# Shaping a nanobody for a GCN5-related N-acetyltransferase

A surface that mixes aromatic rings with charged groups sets a binder a double task: it must shield the rings from water without burying charges that have no partner. This site on a GCN5-related N-acetyltransferase from Thermoproteaceae presents that problem to a nanobody.

Target sequence: MRSGIEVRQCGLNIIDLVEDLERRIFRPSEVYTRGFLEWLCENCSNSSYVAVKDGVYVGYIITCIDRPGQGHVVSLGVLAEYRRMGVGRLLMCSSICRLRGIVDSIVLEVRVSNDAAINLYRSLGFRIHHTIPGYYSDGESAYFMVLDNEYLNQAYLKCQCGSEQG

Starting nanobody: EVQLVESGGRLVRTGGSLRLSCAASGDTSSIPVIGWFRQAPGKEREVVAEISVARGRQWHADFVKGRFTISRDNAKNTVYLQMNSLKPEDTAVYYCAAYIQLERGGFELHWGQGTQVTVSS

Here is the predicted structure of the unmutated complex.
């Protein structure tokens, strides 16, 4: 009996589903446009993934290499009804494992009020580096969080990356 | 450091045509995607069309397919929106907007000041 969550590479072939997920997960003012999502899925596809449960797309992660040695989680979203099922962790780990041996750090921004996401990121070894005041359109600040080189090997172990070599 | 300046909005008759221009200046190498949004009175801004700068891949919203065409002149760093078969429903302020890749990583959406398009019956 298959009850798990399947992970697939994010690409242009599923862009309609990614766009639908964006609109269902994020505030309208924070939703990326179709053309930009296409660009992201085209240029960051190697480290970006969608999560599927029983044929339903339930979440996605877009992770890019936005400068030498640095991965950047540009977007991570999971449908509310599928939270607390490990989808966010699975998506994060998929990106982290894929970047093994390619980057020295992975960074992200997160609303200071998003305790669930912050706790997930901390559990993977991300640490708050600093606060970016007024980062979001409603005036909320972001934490800039870093999974630096010192903690990457531990993250690979926590994500069980041992079965794949780049 | 990126500036977006729209031009070409005006009053036009139903069934008419209009071409909008968006001149991009500054550090345009940081722009993966640029496009057009519109906002009618009392409505939310909505994306009309976009083009990827490097590859020229175009996207058009369903409500304008067959009528509007986005294009880009790489030499002038200018993006155009050709608007044909205009309807009163197309009346809106049209904004040029671009996603800008930030030096710290990540992206943010930058906006021009907008240009008014009015389609009369």
């Amino acid at each position: 009996m298959r009850s798990g969550i399947e992970v697939r590479q994010c690409g242009l072939n599923i862009i309609d589903l990614v766009e639908d997920l964006e609109r269902r997960i994020f505030r309208p003012s924070e939703v990326y446009t179709r053309g930009f999502l296409e660009w992201l899925c085209e240029n960051c596809s190697n480290s970006s993934y969608v999560a599927v449960k029983d044929g339903v797309y339930v979440g996605y992660i877009i992770t890019c290499i936005d400068r030498p040695g640095q991965g950047h989680v540009v977007s991570l979203g999971v449908l509310a009804e599928y939270r607390r099922m490990g989808v966010g962790r699975l998506l994060m780990c998929s990106s982290i494992c894929r970047l093994r041996g390619i980057v020295d750090s992975i960074v992200l921004e997160v609303r200071v009020s998003n305790d669930a996401a912050i706790n997930l990121y901390r559990s993977l070894g991300f640490r708050i580096h600093h606060t970016i005041p007024g980062y979001y359109s409603d005036g909320e600040s972001a934490y800039f969080m870093v999974l630096d080189n010192e903690y990457l090997n531990q993250a690979y172990l926590k994500c069980q990356c041992g079965s794949e070599q780049g | 450091e990126v500036q977006l300046v729209e031009s070409g909005g005006r009053l036009v008759r139903t069934g008419g045509s209009l071409r909008l221009s968006c001149a991009a200046s500054g550090d345009t190498s940081s722009i993966p995607v640029i496009g057009w949004f519109r906002q009618a009175p009392g409505k939310e801004r909505e994306v009309v069309a976009e083009i990827s700068v490097a590859r020229g891949r175009q996207w058009h919203a369903d409500f304008v397919k067959g009528r509007f065409t986005i294009s880009r002149d790489n030499a002038k760093n200018t993006v155009y929106l050709q608007m044909n078969s205009l309807k009163p429903e197309d009346t809106a302020v049209y904004y040029c907007a671009a996603y800008i890749q930030l030096e710290r990583g990540g992206f943010e959406l930058h906006w021009g000041q907008g240009t008014q398009v009015t389609v009369s019956s």

The target displays Phe36 and Trp39 on a helix that also carries Arg34, Glu38 and Glu42, with Thr33 in the preceding loop and Asp66, His72 and Val74 on nearby strands. All changes are to the nanobody, which is numbered sequentially. Every structure and outcome described here is computed, and none has been confirmed by experiment.

## Serine 52 to tyrosine, glycine 105 to arginine, glycine 106 to serine

Ser52 in CDR2 grazes target Trp39. In CDR3, Gly105 lies near target Asp66, His72 and Glu109, and the Gly106 backbone hydrogen-bonds to Asp66 and His72. Computed binding goes down sharply from the starting design, which remains the current lead. No reliable pose emerges, perhaps because the glycine pair has little room for side chains.

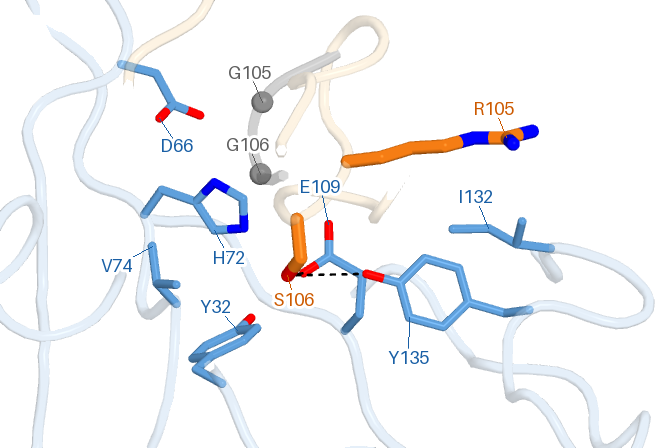
Glycine 105 to arginine and glycine 106 to serine near target Asp66, His72 and Glu109, with old residues gray, new ones orange and the target blue. In every panel, a dashed line is a polar contact in that particular model; the text counts only contacts that most of the models share.

## Serine 52 to asparagine, arginine 55 to lysine, arginine 104 to glutamate

Ser52 sits at the edge of target Trp39, while Arg55 and Arg104 form salt bridges with target Glu42 and Glu109, respectively. This variant ranks higher and becomes the current lead. Lys55 preserves its bridge, Asn52 brushes target Trp39 and Glu42, and Glu104 trades ion pairing for light contact with target His72, His130, Ile132 and Phe144. These contacts do not explain the gain.

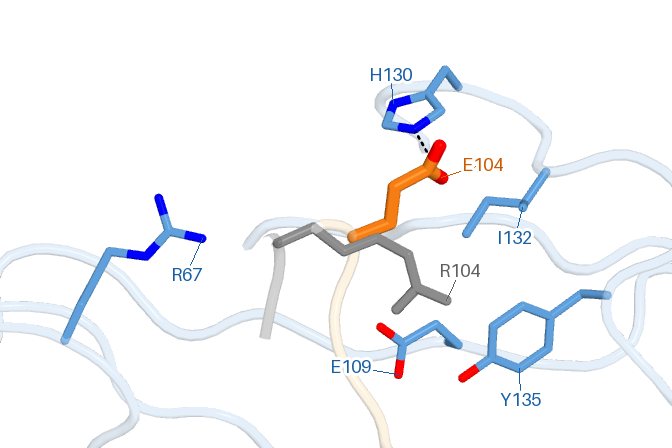
Arginine 104 to glutamate, with target Arg67, Glu109 and His130.

## Glutamate 104 to tyrosine, phenylalanine 107 to valine

Glu104 makes only glancing contacts, whereas Phe107 nestles against target Phe36, Trp39 and Val74. Predicted affinity decreases. Of those partners Val107 retains only Phe36, and Tyr104 skims target Arg67 and Phe144. Valine is probably too short to span the hydrophobic patch, although the tyrosine may also contribute.

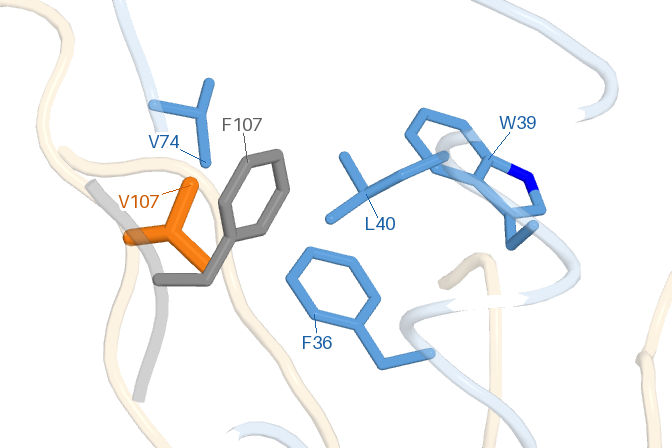
Phenylalanine 107 to valine, with target Phe36, Trp39, Leu40 and Val74.

## Proline 32 to tyrosine, glutamate 50 to serine, tryptophan 59 to tyrosine

Pro32 in CDR1 rests on target Phe36 and Trp39. Glu50 hydrogen-bonds to target Thr33 and the Gly35 backbone, and Trp59 leans on target Arg34. The changes are predicted to be strongly deleterious and leave the binding geometry uncertain. Serine may fall short of glutamate's partners, and a ring at position 32 may crowd the helix.

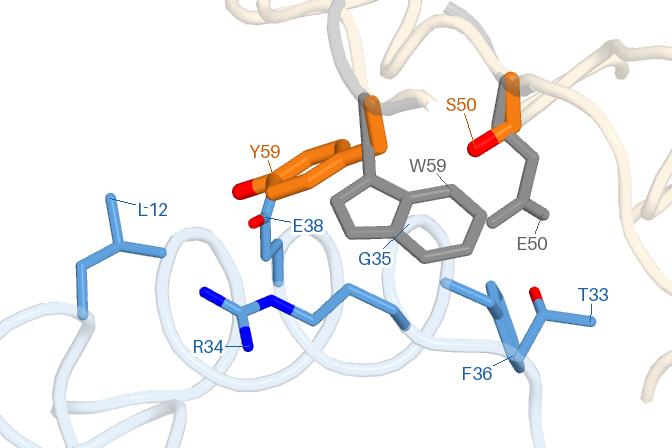
Glutamate 50 to serine and tryptophan 59 to tyrosine, overlaid on the earlier pose beside target Thr33, Arg34 and Gly35.

## Proline 32 to phenylalanine, valine 33 to tyrosine, glutamate 104 to tyrosine

Pro32 and Val33 together cover target Gly35, Phe36 and Trp39, while Glu104 lies loosely by target His130. The variant ranks far lower, with no dependable pose. Since compact residues already reach the helix, adjacent aromatic rings plausibly overfill the space.

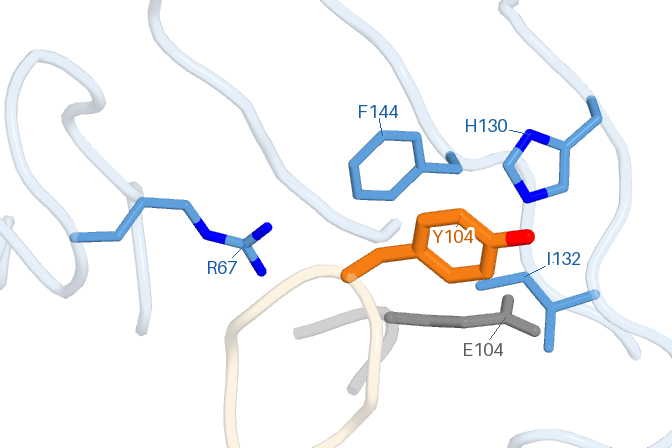
Glutamate 104 to tyrosine, with target Arg67, His130, Ile132 and Phe144.

## Valine 33 to tyrosine, tyrosine 99 to leucine

Val33 meets target Gly35 and Trp39. Tyr99 in CDR3 lies against target Tyr32, Thr33 and Phe36 and hydrogen-bonds to the Thr33 backbone. Predicted binding is greatly reduced, and the new contacts cannot be assigned. Leucine lacks both the flat ring and the hydroxyl, a likely cost alongside the added bulk at position 33.

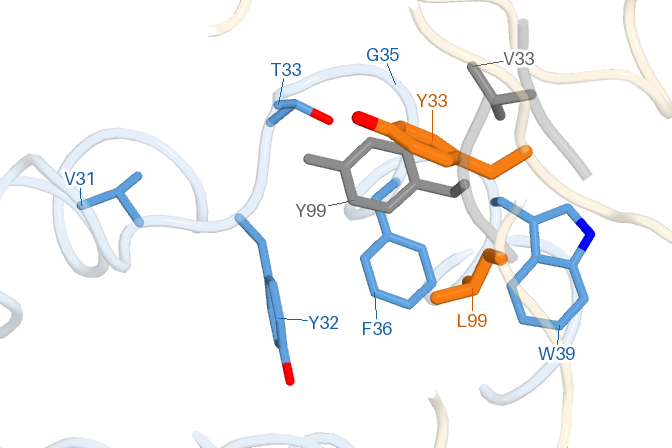
Valine 33 to tyrosine and tyrosine 99 to leucine, with target Thr33, Phe36 and Trp39.

## Valine 33 to tyrosine, tyrosine 99 to valine

Here Val33, over target Gly35, and Tyr99, beside target Thr33, exchange side chains. Computed binding again goes down steeply, without a credible pose. Composition is conserved, which suggests that the placement of the ring matters.

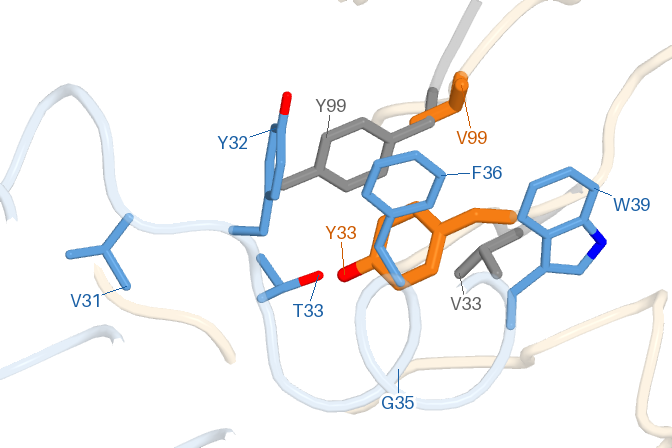
Valine 33 to tyrosine and tyrosine 99 to valine, overlaid on the earlier pose near target Thr33, Gly35 and Phe36.

## Serine 29 to aspartate, glutamine 101 to arginine

Ser29 has no persistent partner, and Gln101 just reaches target Asp66. Predicted binding is essentially unchanged, so the current lead stands. Asp29 stays free and Arg101 forms a salt bridge with target Asp66, but Phe107 loses its hold on target Val74. That loss, or the cost of stripping water from the charges, may offset the bridge.

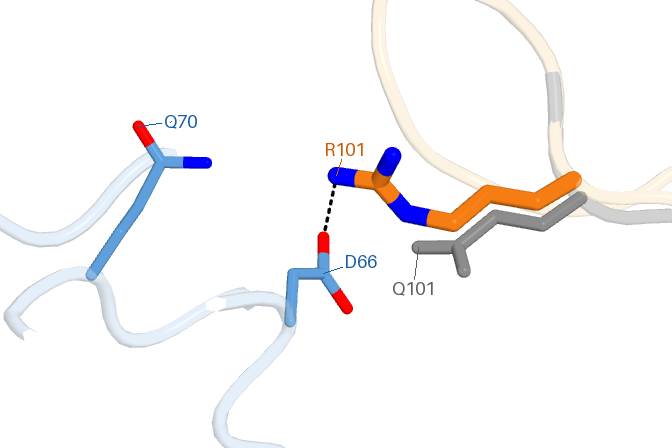
Glutamine 101 to arginine, with target Asp66 and Gln70.

## Asparagine 52 to isoleucine, lysine 55 to tyrosine, arginine 57 to tyrosine, glycine 105 to arginine

Lys55 pairs with target Glu42, and Arg57 with Glu38 and Glu42. Asn52 borders the same helix, while Gly105 grazes target His72 and Glu109. Predicted affinity decreases markedly, and the complex is poorly defined. Likely causes are the loss of positive charge facing the helix and crowding at position 105.

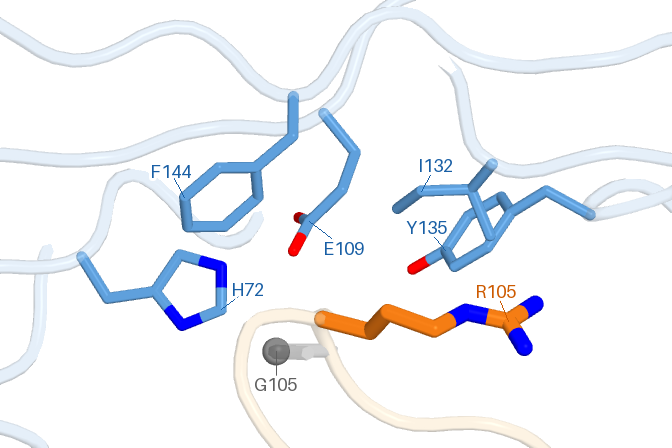
Glycine 105 to arginine, with target His72, Glu109 and Tyr135.

## Valine 33 to methionine, arginine 57 to threonine, tyrosine 99 to asparagine

Val33 contacts target Gly35 and Trp39, Arg57 bridges the helix glutamates, and Tyr99 grips the loop around target Thr33. This combination ranks lower. Met33 adds contact with target Phe36, but Thr57 disengages and Asn99 keeps only Phe36. The lost salt bridges and loop contacts appear to outweigh the extra packing.

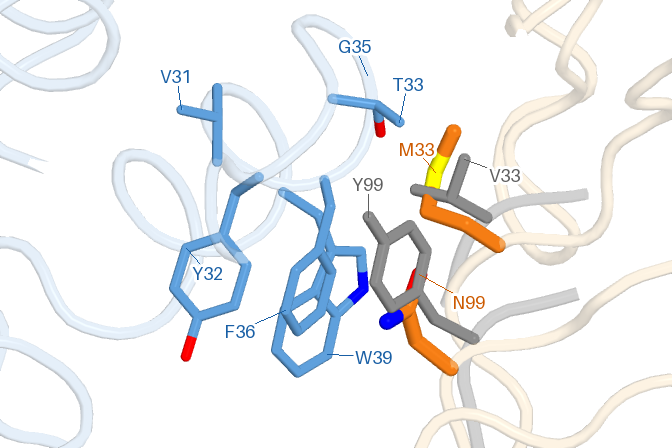
Valine 33 to methionine and tyrosine 99 to asparagine, with target Thr33, Phe36 and Trp39.

## Arginine 57 to isoleucine, tryptophan 59 to glutamine, tyrosine 99 to methionine

Arg57 engages target Glu38 and Glu42, while the rings of Trp59 and Tyr99 cover target Arg34 and the neighboring loop. Computed binding goes down a long way, leaving no trustworthy pose. Removing the charge and both rings probably weakens electrostatic and shape complementarity together.

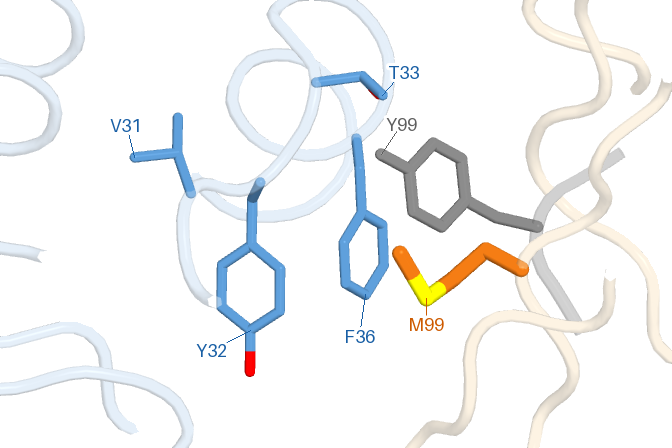
Tyrosine 99 to methionine, with target Tyr32, Thr33 and Phe36.

## Proline 32 to valine, leucine 102 to isoleucine, glycine 105 to arginine, phenylalanine 107 to leucine

Pro32 and Phe107 share target Phe36 and Trp39, Gly105 lies near target His72, and Leu102 has no consistent contact. The set is predicted to be highly deleterious, and its placement is unresolved. Arginine at 105 is again suspect, though leucine may also fill the space of Phe107 poorly.

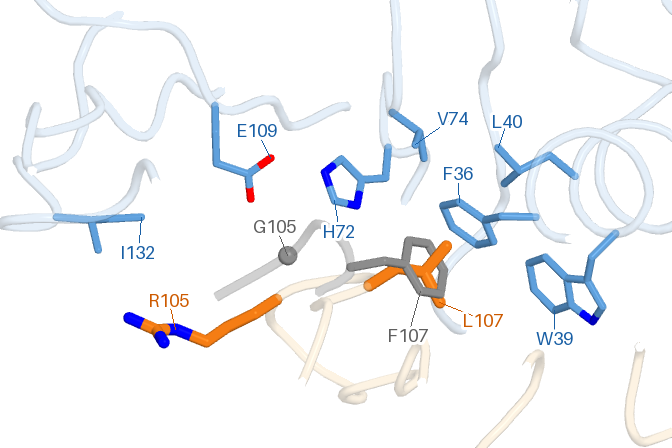
Glycine 105 to arginine and phenylalanine 107 to leucine, with target Phe36, Trp39, His72 and Glu109.

## Serine 29 to aspartate, lysine 55 to arginine, glutamine 101 to methionine, glutamate 103 to aspartate

Ser29 is free, Lys55 pairs with target Glu42, and Gln101 and Glu103 brush target Asp66 and Arg67, respectively. The changes are predicted to be about neutral and are not retained. Asp29 finds no partner, Met101 reaches target Trp39, and the Asp103 backbone bonds to target Arg67, without net benefit. Arg55 maintains the salt bridge, suggesting that either cation serves.

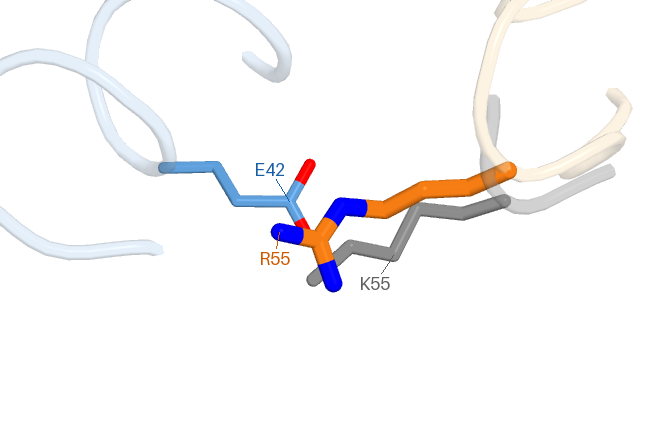
Lysine 55 to arginine, with target Glu42.

## Asparagine 52 to serine, glutamate 104 to aspartate

Asn52 lightly touches target Trp39 and Glu42, as Glu104 does target His130 and its neighbors. Predicted binding is improved, making this the current lead. The restored Ser52 grazes Trp39, and Asp104 settles against His130. Gln101 gains a hydrogen bond to target Asp66, while Arg57 loses its bridge to target Glu38 and Gly106 its bond to target His72. CDR3 may sit more comfortably, but neither change is isolated.

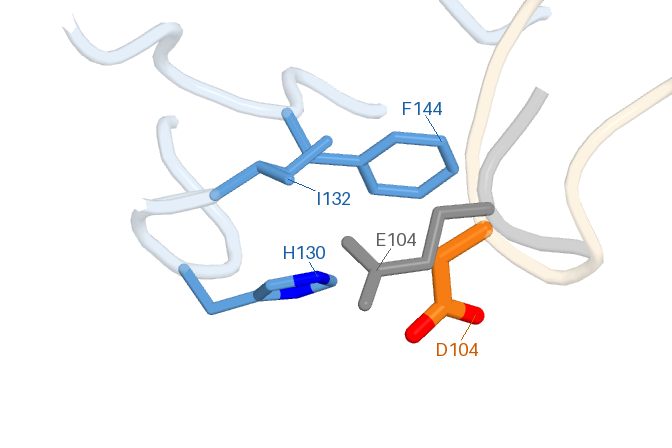
Glutamate 104 to aspartate, with target His130, Ile132 and Phe144.

## Valine 33 to tyrosine, tyrosine 99 to alanine, glycine 106 to alanine, phenylalanine 107 to leucine

Val33, Tyr99 and Phe107 converge on target Phe36, and the Gly106 backbone now bonds to target Glu109 and Tyr135. The variant ranks far lower and cannot be placed with confidence. The changes probably dismantle the hydrophobic cluster, and alanine may restrict the loop's backbone.

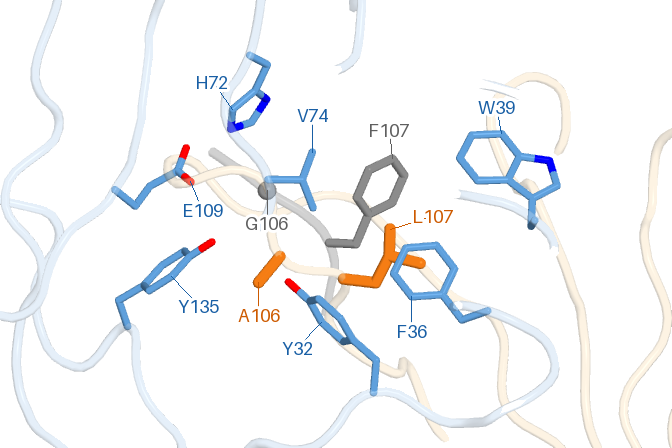
Glycine 106 to alanine and phenylalanine 107 to leucine, overlaid on the earlier pose near target Phe36, Trp39 and Glu109.

## Serine 29 to phenylalanine, proline 32 to leucine, valine 33 to isoleucine, aspartate 104 to glutamate

Ser29 lacks a partner, Pro32 and Val33 lie on target Phe36 and Trp39, and Asp104 rests on target His130. Predicted affinity increases, and this variant becomes the current lead. Leu32 contacts Trp39, Ile33 spans target Gly35, Phe36 and Trp39, and Phe29 remains unengaged. The Glu104 and Gly106 backbones bond to target Arg67 and Asp66, respectively, and Phe107 extends to target Leu40 and Cys64. Some contacts lapse, including the Gln101 hydrogen bond. Modest aliphatic growth may improve the fit around the helix, though the gain belongs to the whole set.

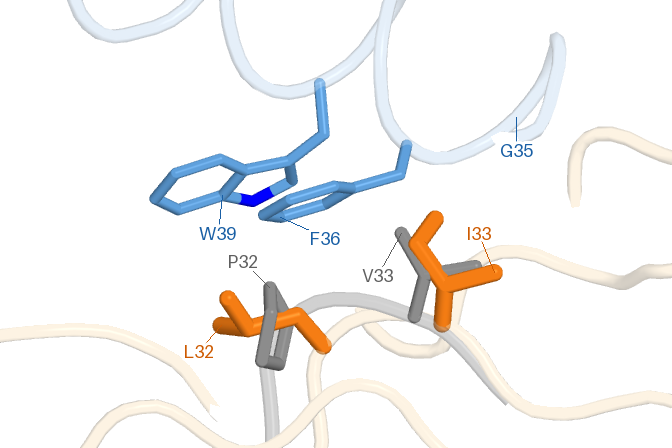
Proline 32 to leucine and valine 33 to isoleucine, with target Gly35, Phe36 and Trp39.

## The resulting nanobody and the preferences of the site

This last variant is the best overall and ranks far higher than the start. It carries forward Phe29, Leu32, Ile33, Lys55 and Glu104.

Final nanobody: EVQLVESGGRLVRTGGSLRLSCAASGDTFSILIIGWFRQAPGKEREVVAEISVAKGRQWHADFVKGRFTISRDNAKNTVYLQMNSLKPEDTAVYYCAAYIQLEEGGFELHWGQGTQVTVSS

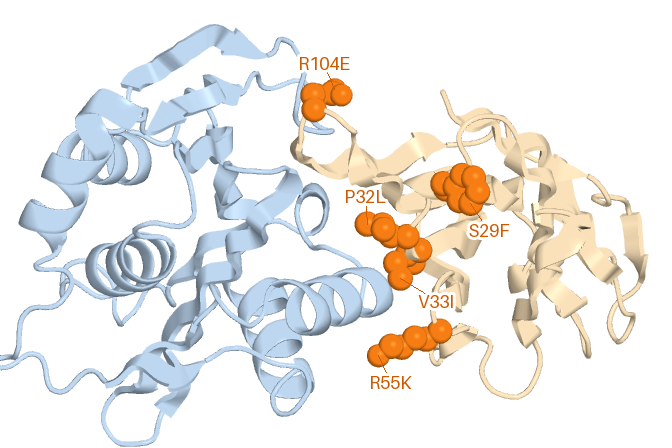
The final complex, with the target pale blue, the nanobody pale orange and side chains that differ from the start as orange spheres.

The predictions favor a hydrophobic cluster around target Phe36 and Trp39, built from aliphatic side chains at nanobody positions 32 and 33 and the rings of Tyr99 and Phe107. Beside it, Glu50 hydrogen-bonds to target Thr33, which framework Phe37 and Val47 also cover, and Trp59 lies along target Arg34. Cations at 55 and 57 complement the helix glutamates. In CDR3, the higher-ranking designs have an acidic residue at 104 and keep glycine at 105 and 106.

Because the changes come in groups, individual preferences remain inferences. The predictions favor avoiding aromatic bulk at 32 and 33, side chains on the glycine pair, loss of the rings at 99 and 107, and removal of the charges at 50 and 57. Extra peripheral contacts, even a salt bridge, need not raise predicted affinity.